Biochemist: The target is replication protein A 14 kDa subunit A from Arabidopsis thaliana.

Target sequence: MDTSSPSAFVNGALLRRFIGQKVRTVIQVTGSEIGSVVGKSTDDLQIVVRGSSPPSPLTTYLEVIGIAESDNAIRAETWTNFGNTFDTQNYNELCKLANGEFKHLFI

Starting antibody Fv: VH: QVQLVQSGAEVKKPGASVKVSCKGSGYTSKHDYMHWVRQAPGQRLEWIGEILISDEIARYNQKFKGRVTLTVDISASTAYMELSSLRSEDTAVYYCAREDRSLLAMLIWGQGTLVTVSS VL: DVVMTQSPLSLPVTPGEPASISCRSSQSQNPLRPRLLFNWYLQKPGQSPQLLIYGVSNRASGVPDRFSGSGSGTDFTLKISRVEAEDVGVYYCMQDGVDQVTFGQGTKVEIK

Predicted structure:
Amino acid sequence: MDTSSPSAFVNGALLRRFIGQKVRTVIQVTGSEIGSVVGKSTDDLQIVVRGSSPPSPLTTYLEVIGIAESDNAIRAETWTNFGNTFDTQNYNELCKLANGEFKHLFI
Amino acid sequence: QVQLVQSGAEVKKPGASVKVSCKGSGYTSKHDYMHWVRQAPGQRLEWIGEILISDEIARYNQKFKGRVTLTVDISASTAYMELSSLRSEDTAVYYCAREDRSLLAMLIWGQGTLVTVSS
Amino acid sequence: DVVMTQSPLSLPVTPGEPASISCRSSQSQNPLRPRLLFNWYLQKPGQSPQLLIYGVSNRASGVPDRFSGSGSGTDFTLKISRVEAEDVGVYYCMQDGVDQVTFGQGTKVEIK
Repeated sequence: MDTSSPSAFVNGALLRRFIGQKVRTVIQVTGSEIGSVVGKSTDDLQIVVRGSSPPSPLTTYLEVIGIAESDNAIRAETWTNFGNTFDTQNYNELCKLANGEFKHLFI
Repeated sequence: QVQLVQSGAEVKKPGASVKVSCKGSGYTSKHDYMHWVRQAPGQRLEWIGEILISDEIARYNQKFKGRVTLTVDISASTAYMELSSLRSEDTAVYYCAREDRSLLAMLIWGQGTLVTVSS
Repeated sequence: DVVMTQSPLSLPVTPGEPASISCRSSQSQNPLRPRLLFNWYLQKPGQSPQLLIYGVSNRASGVPDRFSGSGSGTDFTLKISRVEAEDVGVYYCMQDGVDQVTFGQGTKVEIK
């Protein structure tokens, strides 16, 4: 796990609040192209992740740490395969805690 | 058709609080943001804050942080804005506006709620 | 804080003629935001604001094609190719910036 720089825990709906900032998210991979991976956020929004050297082969769930470029795009710094099952509901709850009343525990 | 219906006009004294409701009807996405915007007589639109409906996570204009609280009752399809420690400068029409996720813009606006603060 | 400055603040027009409203942001848009959160709203007399243009240049549903938006960086423009009587009202630019949403002062368009 890369802990050298803080990254905000986000899902798809939160991404637009962090444009220009380092974020951490999990996507369900739906496609892969040269230079990008397309997936669905844990709250069912499309996310495009740009960058070189994603894991090969990709697992269904992929953690991405990178710079938010827009409301639906991240430039990746770190890619991590999370396997083929993932508890997306618990991840969304983590995002609520990390960005709500307990955010001081995640900074 | 999607509509936002706000609570009625209010008259308040300085130092009191007001809570304005904004009830939605029709289909809406859980990923939408509800914005609150006010307009004092003869003045520009002024953003108060926003709340992510699904997660109930609010972000506030710093001018109002500490005096405003945004909440949502998802089961009632109703958003609330509470403004405390009212002053005469808070006299304004208060709007709720629902951001459309695909446009990223305030598409659906309530009819406005006049809040008058006078001694 | 981002300040949005509109010009002109008052715009009397003759029906059938073009109109142009400019809006300048005190800070440049984030260059990494290919979908800009810059919108135009119209508030007709006695009504709530309504969305006119989103994402700099896209007309909202039902907005006539005589309205067009353009701009980049700090400078944005709304044009009305031929003003009609129904176009009277106050036009606001809006930027959803890093931390806050900011509206311009408004431009009151009225018929001469």

Structural biologist: Every structure here is modelled, and every effect on binding is predicted from those models, not measured.

Biochemist: Numbering each chain sequentially, with target residues unprefixed, the first trial combines H:H31S, H:E50Q and H:L52F. What happens?

Structural biologist: H:H31 rests against A13, D43 and L45, H:E50 forms salt bridges with R16 and R17, and H:L52 touches A13 and L14. The variant is predicted to bind far worse. No reliable pose emerges, so lost charge pairing and disturbed packing are only possible causes.

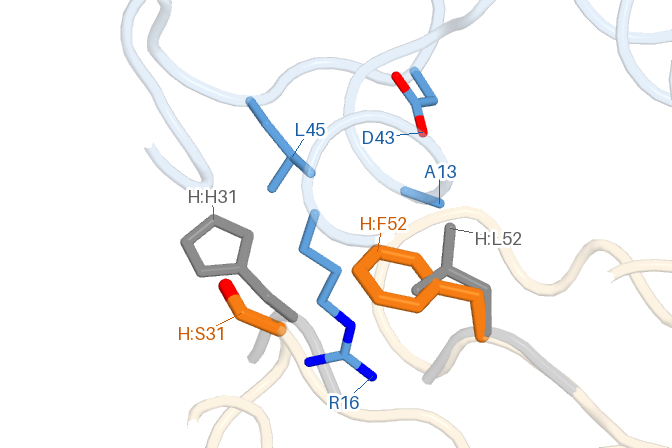
H:L52F and H:H31S near A13, R16, D43 and L45, with the old binder overlaid on the new pose, old side chains gray, new ones orange and target residues blue. Throughout, dashed lines are the polar contacts of just the one model drawn; the text goes by what most predictions agree on, which may be fewer bonds.

Biochemist: What about H:E50T, H:L52E and H:R101T?

Structural biologist: Besides the H:E50 and H:L52 contacts, this involves H:R101, which touches L45 and pairs with D71. Affinity is expected to fall sharply, and the pose is uncertain. Removing salt bridges while putting charge beside hydrophobic residues is plausibly costly.

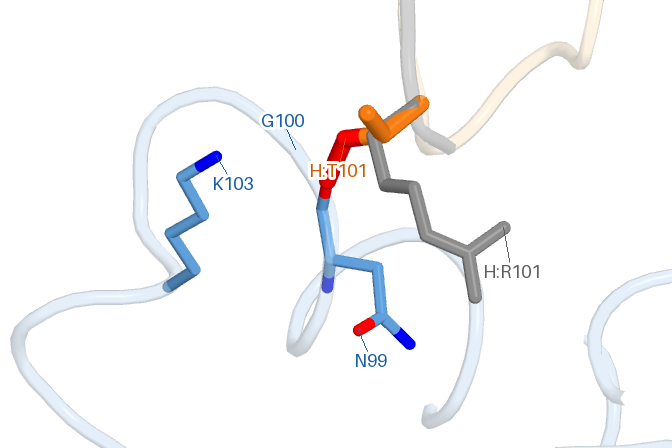
H:R101T with N99, G100 and K103, the old binder overlaid on the new pose.

Biochemist: And H:H31K, H:E99D and L:N30M?

Structural biologist: H:H31 also hydrogen-bonds to the D43 backbone, H:E99 pairs with R16, and L:N30 has no consistent contact. Predicted binding is about unchanged, so the start remains the working design. Lysine still touches D43 and L45, and aspartate keeps the R16 bridge, which may suffice.

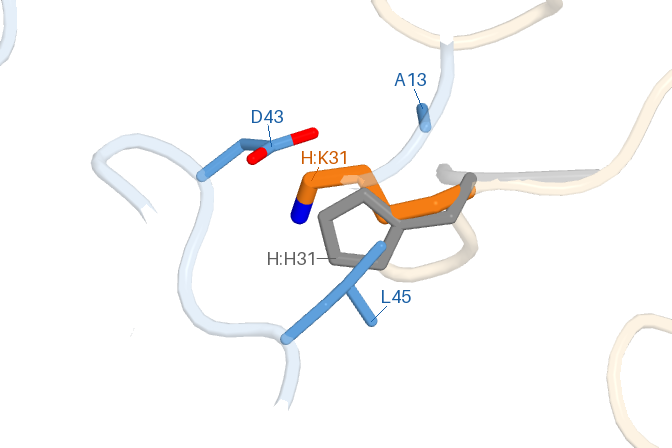
H:H31K beside A13, D43 and L45.

Biochemist: How do H:D55F, H:A58T and H:E99D fare?

Structural biologist: In CDR-H2, H:D55 lies against K96 and H:A58 grazes R17; in CDR-H3, H:E99 pairs with R16. This variant is predicted to bind better and becomes the working design. Phenylalanine meets N92, threonine has no regular partner, and aspartate holds R16, although H:E50 loses that arginine. Aromatic packing on the helix may help, but no replacement is tested alone.

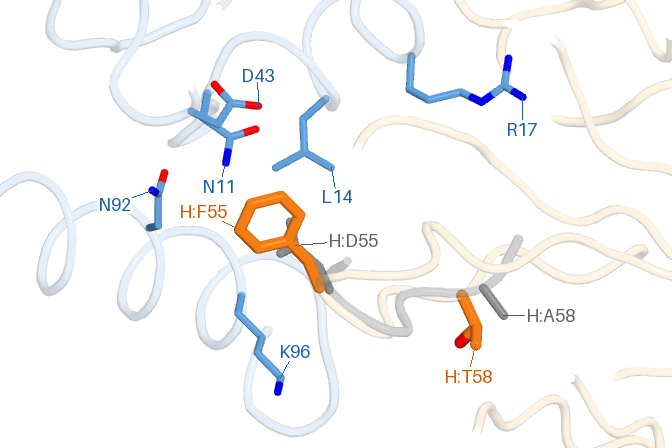
H:D55F and H:A58T with R17, D43, N92 and K96.

Biochemist: What does H:Y33F do by itself?

Structural biologist: This CDR-H1 tyrosine lies against R16 and R17 and hydrogen-bonds to the A13 backbone. Expected affinity hardly moves, so tyrosine stays. Phenylalanine retains only the R16 contact, suggesting that the hydroxyl is dispensable.

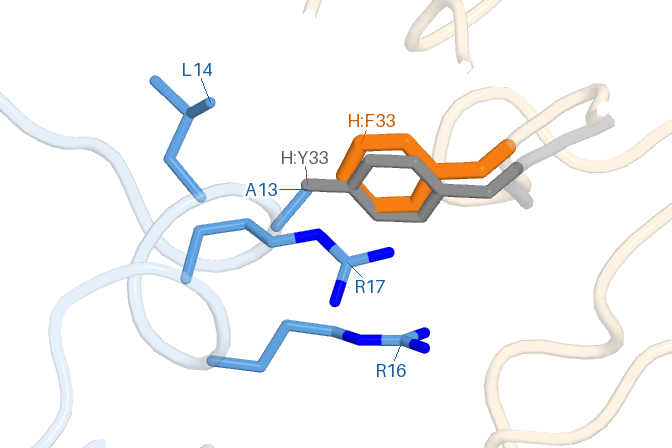
H:Y33F among A13, L14, R16 and R17.

Biochemist: Suppose H:Y33F comes with L:L32I and L:V98L?

Structural biologist: L:L32 brushes E69, and L:V98 skims R17, I19 and Q21. Binding is predicted to be similar, and nothing is kept. The ring again meets R16, while both light-chain replacements contact the target marginally at most, probably too little to matter.

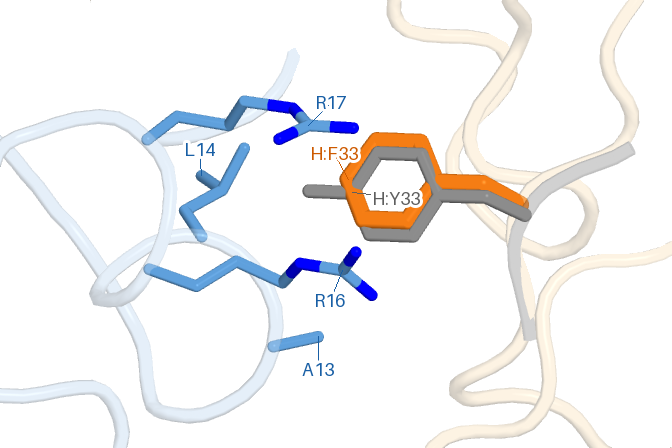
H:Y33F in this combination, with A13, L14, R16 and R17.

Biochemist: What comes of H:H31W, H:Y33G and L:R33W?

Structural biologist: The histidine covers A13, D43 and L45, the tyrosine lies against R16 and R17, and L:R33 touches I19. The trio is expected to reduce affinity greatly. Its placement is unreliable, but glycine may leave a cavity and the tryptophans may crowd their neighbours.

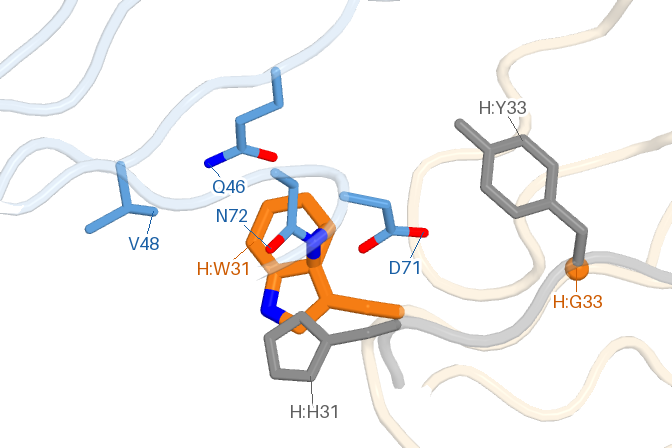
H:H31W and H:Y33G with Q46, V48, D71 and N72, the old binder overlaid on the new pose.

Biochemist: And the trial with H:E56D, H:R101I and L:P34H?

Structural biologist: H:E56 has no stable contact, H:R101 pairs with D71, and L:P34 touches S70. Predicted binding is far worse, with no dependable pose. Isoleucine cannot make the D71 salt bridge, a plausible cause shared with the earlier threonine, though neither is isolated.

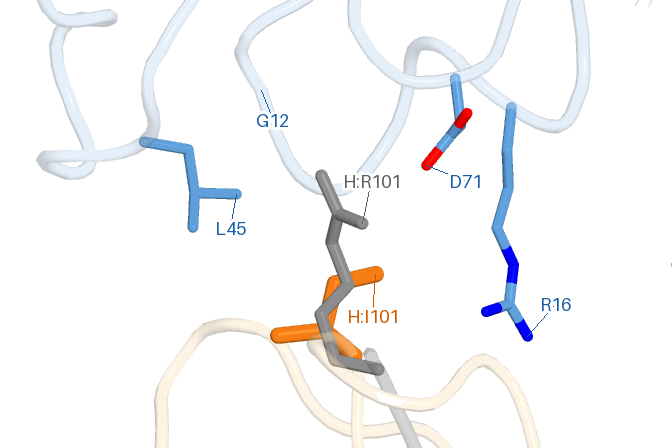
H:R101I with G12, R16, L45 and D71.

Biochemist: What about L:L32I alone?

Structural biologist: The CDR-L1 leucine only just reaches E69. Affinity is expected to stay level, and the working design stands. Isoleucine grazes G20 instead, apparently exchanging one marginal contact for another.

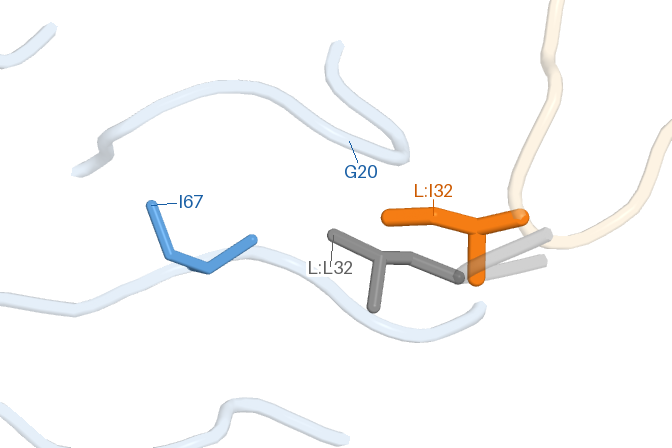
L:L32I near G20 and I67.

Biochemist: How does L:P34A, in the same loop, turn out?

Structural biologist: The proline sits against S70. Its replacement is expected to enhance affinity greatly and is carried forward. Alanine makes no lasting contact, but L:L32 now packs against E69, while L:R33 and H:R101 hydrogen-bond to the backbones of R17 and D71, respectively. L:D96 loses a salt bridge to R17. Proline restricts the backbone, so removing it may let the loop settle more favorably.

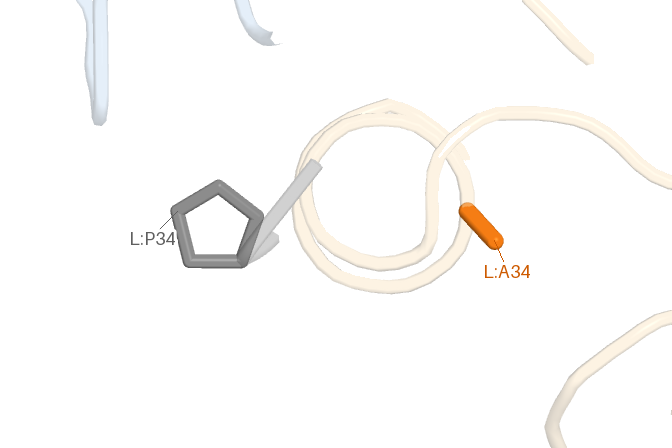
L:P34A, the old binder overlaid on the new pose, with no target residue near enough to draw.

Biochemist: Next are H:H31K, H:F55D and L:N30S. What changes?

Structural biologist: H:H31 occupies its usual patch, H:F55 touches D43 and N92, and L:N30 brushes G20. The variant is predicted to bind slightly worse. Lysine and serine preserve their predecessors' contacts, whereas aspartate switches to N11 and K96. Losing the aromatic surface is a reasonable suspect, though H:R101 also loses contacts.

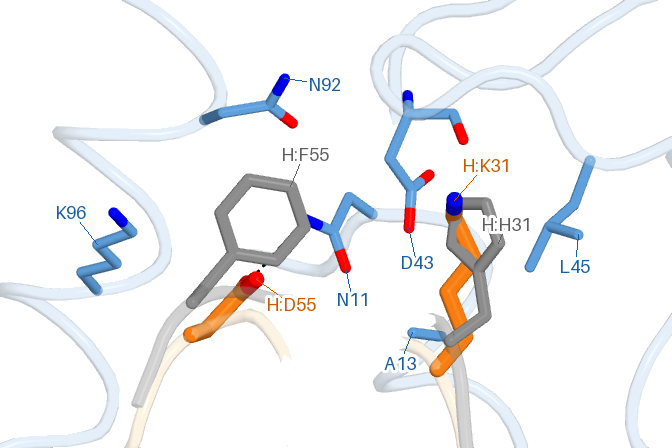
H:H31K and H:F55D with N11, A13, D43, L45, N92 and K96.

Biochemist: What is the effect of H:E50F?

Structural biologist: The glutamate forms a salt bridge with R17. Predicted affinity is essentially unchanged, so it stays. Phenylalanine packs against that same arginine, suggesting that an aromatic face can substitute for the charge pair.

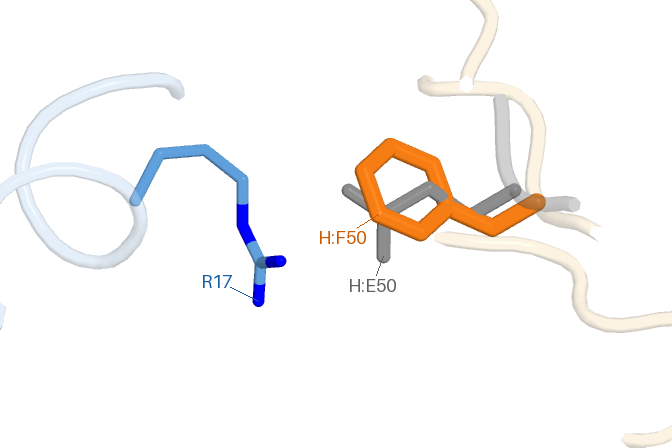
H:E50F beside R17.

Biochemist: And H:Y33V, H:I57Y and L:V98L together?

Structural biologist: H:Y33 engages A13, R16 and R17, and H:I57 nestles among L14, K96 and N99. L:V98 touches Q21 and hydrogen-bonds through its backbone to R17. The set is predicted to bind worse. Valine keeps only R16, tyrosine trades K96 for R17, and leucine keeps only Q21. H:H31 also loses A13 and D43, so the altered side-chain sizes may disturb neighbouring packing.

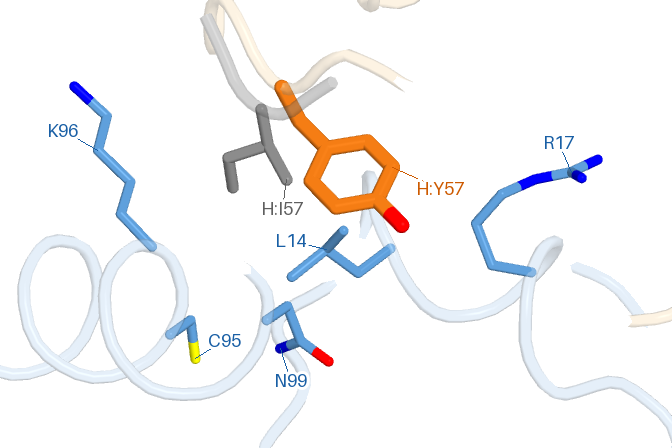
H:I57Y with L14, R17, C95, K96 and N99.

Biochemist: What if those positions take H:Y33F, H:I57V and L:V98L?

Structural biologist: Starting from the same contacts, this is predicted to bind about as well as the working design and is not adopted. Phenylalanine holds R16, valine keeps K96 and N99 but loses L14, and leucine touches Q21. Since both trials contain L:V98L, the previous decline probably reflects H:Y33V, H:I57Y or both.

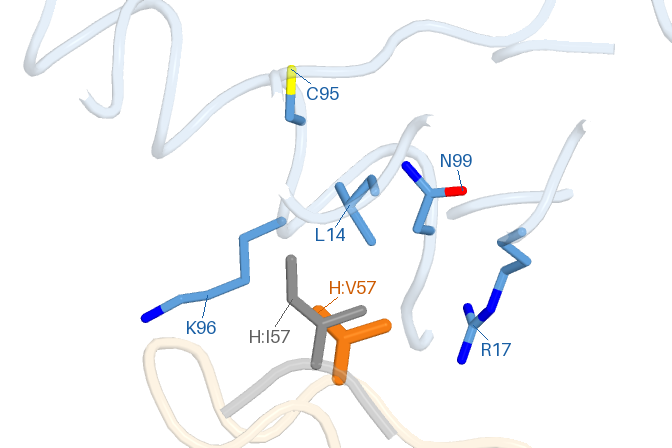
H:I57V with L14, R17, C95, K96 and N99.

Biochemist: How about H:Y33F, L:L32I and L:A60F?

Structural biologist: H:Y33 still engages A13, R16 and R17, L:L32 touches E69, and L:A60 in CDR-L2 has no persistent contact. The combination is expected to enhance affinity and becomes the working design. H:F33 meets both arginines, L:I32 retains E69, and L:F60 finds no regular partner. H:R101 and L:N30 gain hydrogen bonds to the backbones of A13 and G20, respectively. The replacements' own contacts do not explain the gain, and the first two are individually neutral in an earlier background.

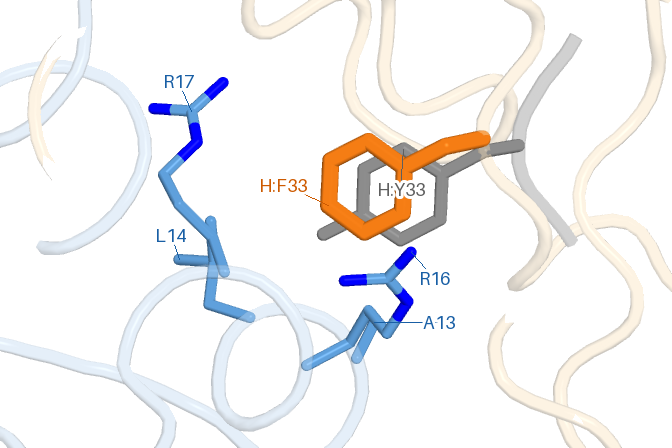
H:Y33F alongside A13, L14, R16 and R17.

Biochemist: What does H:L104Y do?

Structural biologist: This CDR-H3 leucine rests against I19 and D71. The replacement is expected to reduce affinity, even though tyrosine keeps both, reaches R16 and hydrogen-bonds to D71. Elsewhere, H:F33 loses R17, H:R101 loses its A13 bond, and L:L37 loses I19. The larger ring may make its contacts at its neighbours' expense.

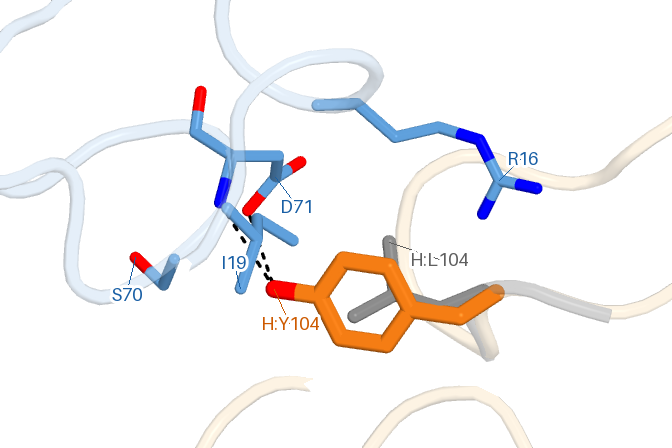
H:L104Y among R16, I19, S70 and D71.

Biochemist: And H:T58S, H:R59W and L:I32Q?

Structural biologist: H:T58 skims R17 and N99, H:R59 puts positive charge near R17, and L:I32 touches E69. Predicted binding is much the same, so none is kept. Tryptophan packs against L14 and R17, while serine and glutamine make little contact. Any relief of repulsion may be offset by L:R33 now lying close to R16 and R17.

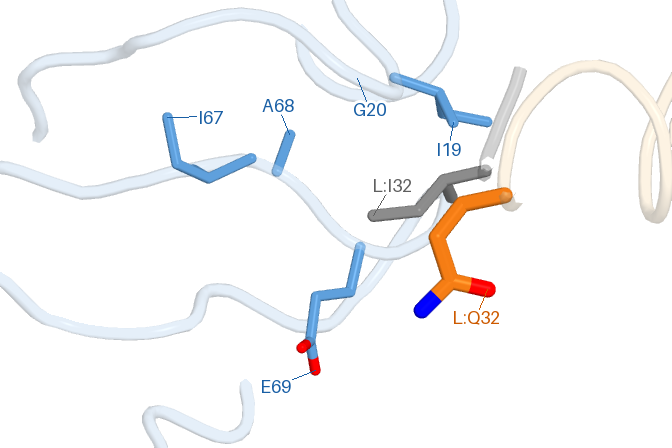
L:I32Q with I19, G20, I67, A68 and E69.

Biochemist: Which design comes out best overall?

Structural biologist: The one carrying H:Y33F, H:D55F, H:A58T, H:E99D, L:L32I, L:P34A and L:A60F. It has a confidently modelled interface and is predicted to bind far better than the start.

Its sequence: VH: QVQLVQSGAEVKKPGASVKVSCKGSGYTSKHDFMHWVRQAPGQRLEWIGEILISFEITRYNQKFKGRVTLTVDISASTAYMELSSLRSEDTAVYYCARDDRSLLAMLIWGQGTLVTVSS VL: DVVMTQSPLSLPVTPGEPASISCRSSQSQNPIRARLLFNWYLQKPGQSPQLLIYGVSNRFSGVPDRFSGSGSGTDFTLKISRVEAEDVGVYYCMQDGVDQVTFGQGTKVEIK

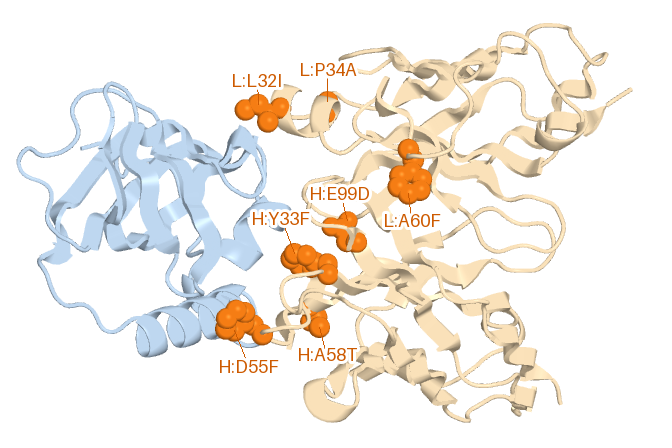
The whole complex, with the target pale blue, the binder pale orange and side chains differing from the start as orange spheres.

Biochemist: So what does this target want from a binder?

Structural biologist: The predictions favor surrounding R16 and R17 with acidic and aromatic side chains. H:D99 and L:D96 pair with R16, H:E50 pairs with R17, though phenylalanine serves comparably there, and H:F33 lies against both. D71 is matched by the positive charge of H:R101.

Around these, they favor close packing: H:H31, or a lysine, against D43 and L45, H:L52 against A13 and L14, an aromatic H:F55 by N92, and moderately sized aliphatic residues at H:I57 and H:L104. The clearest single gain comes from alanine in place of proline at L:34, apparently through its neighbours.

They disfavor tyrosine at H:104 despite its extra hydrogen bonds. Combinations that remove the ring at H:33, replace H:L52 or H:R101, or put tyrosine at H:57 are also predicted to bind worse, although the individual contributions remain unresolved.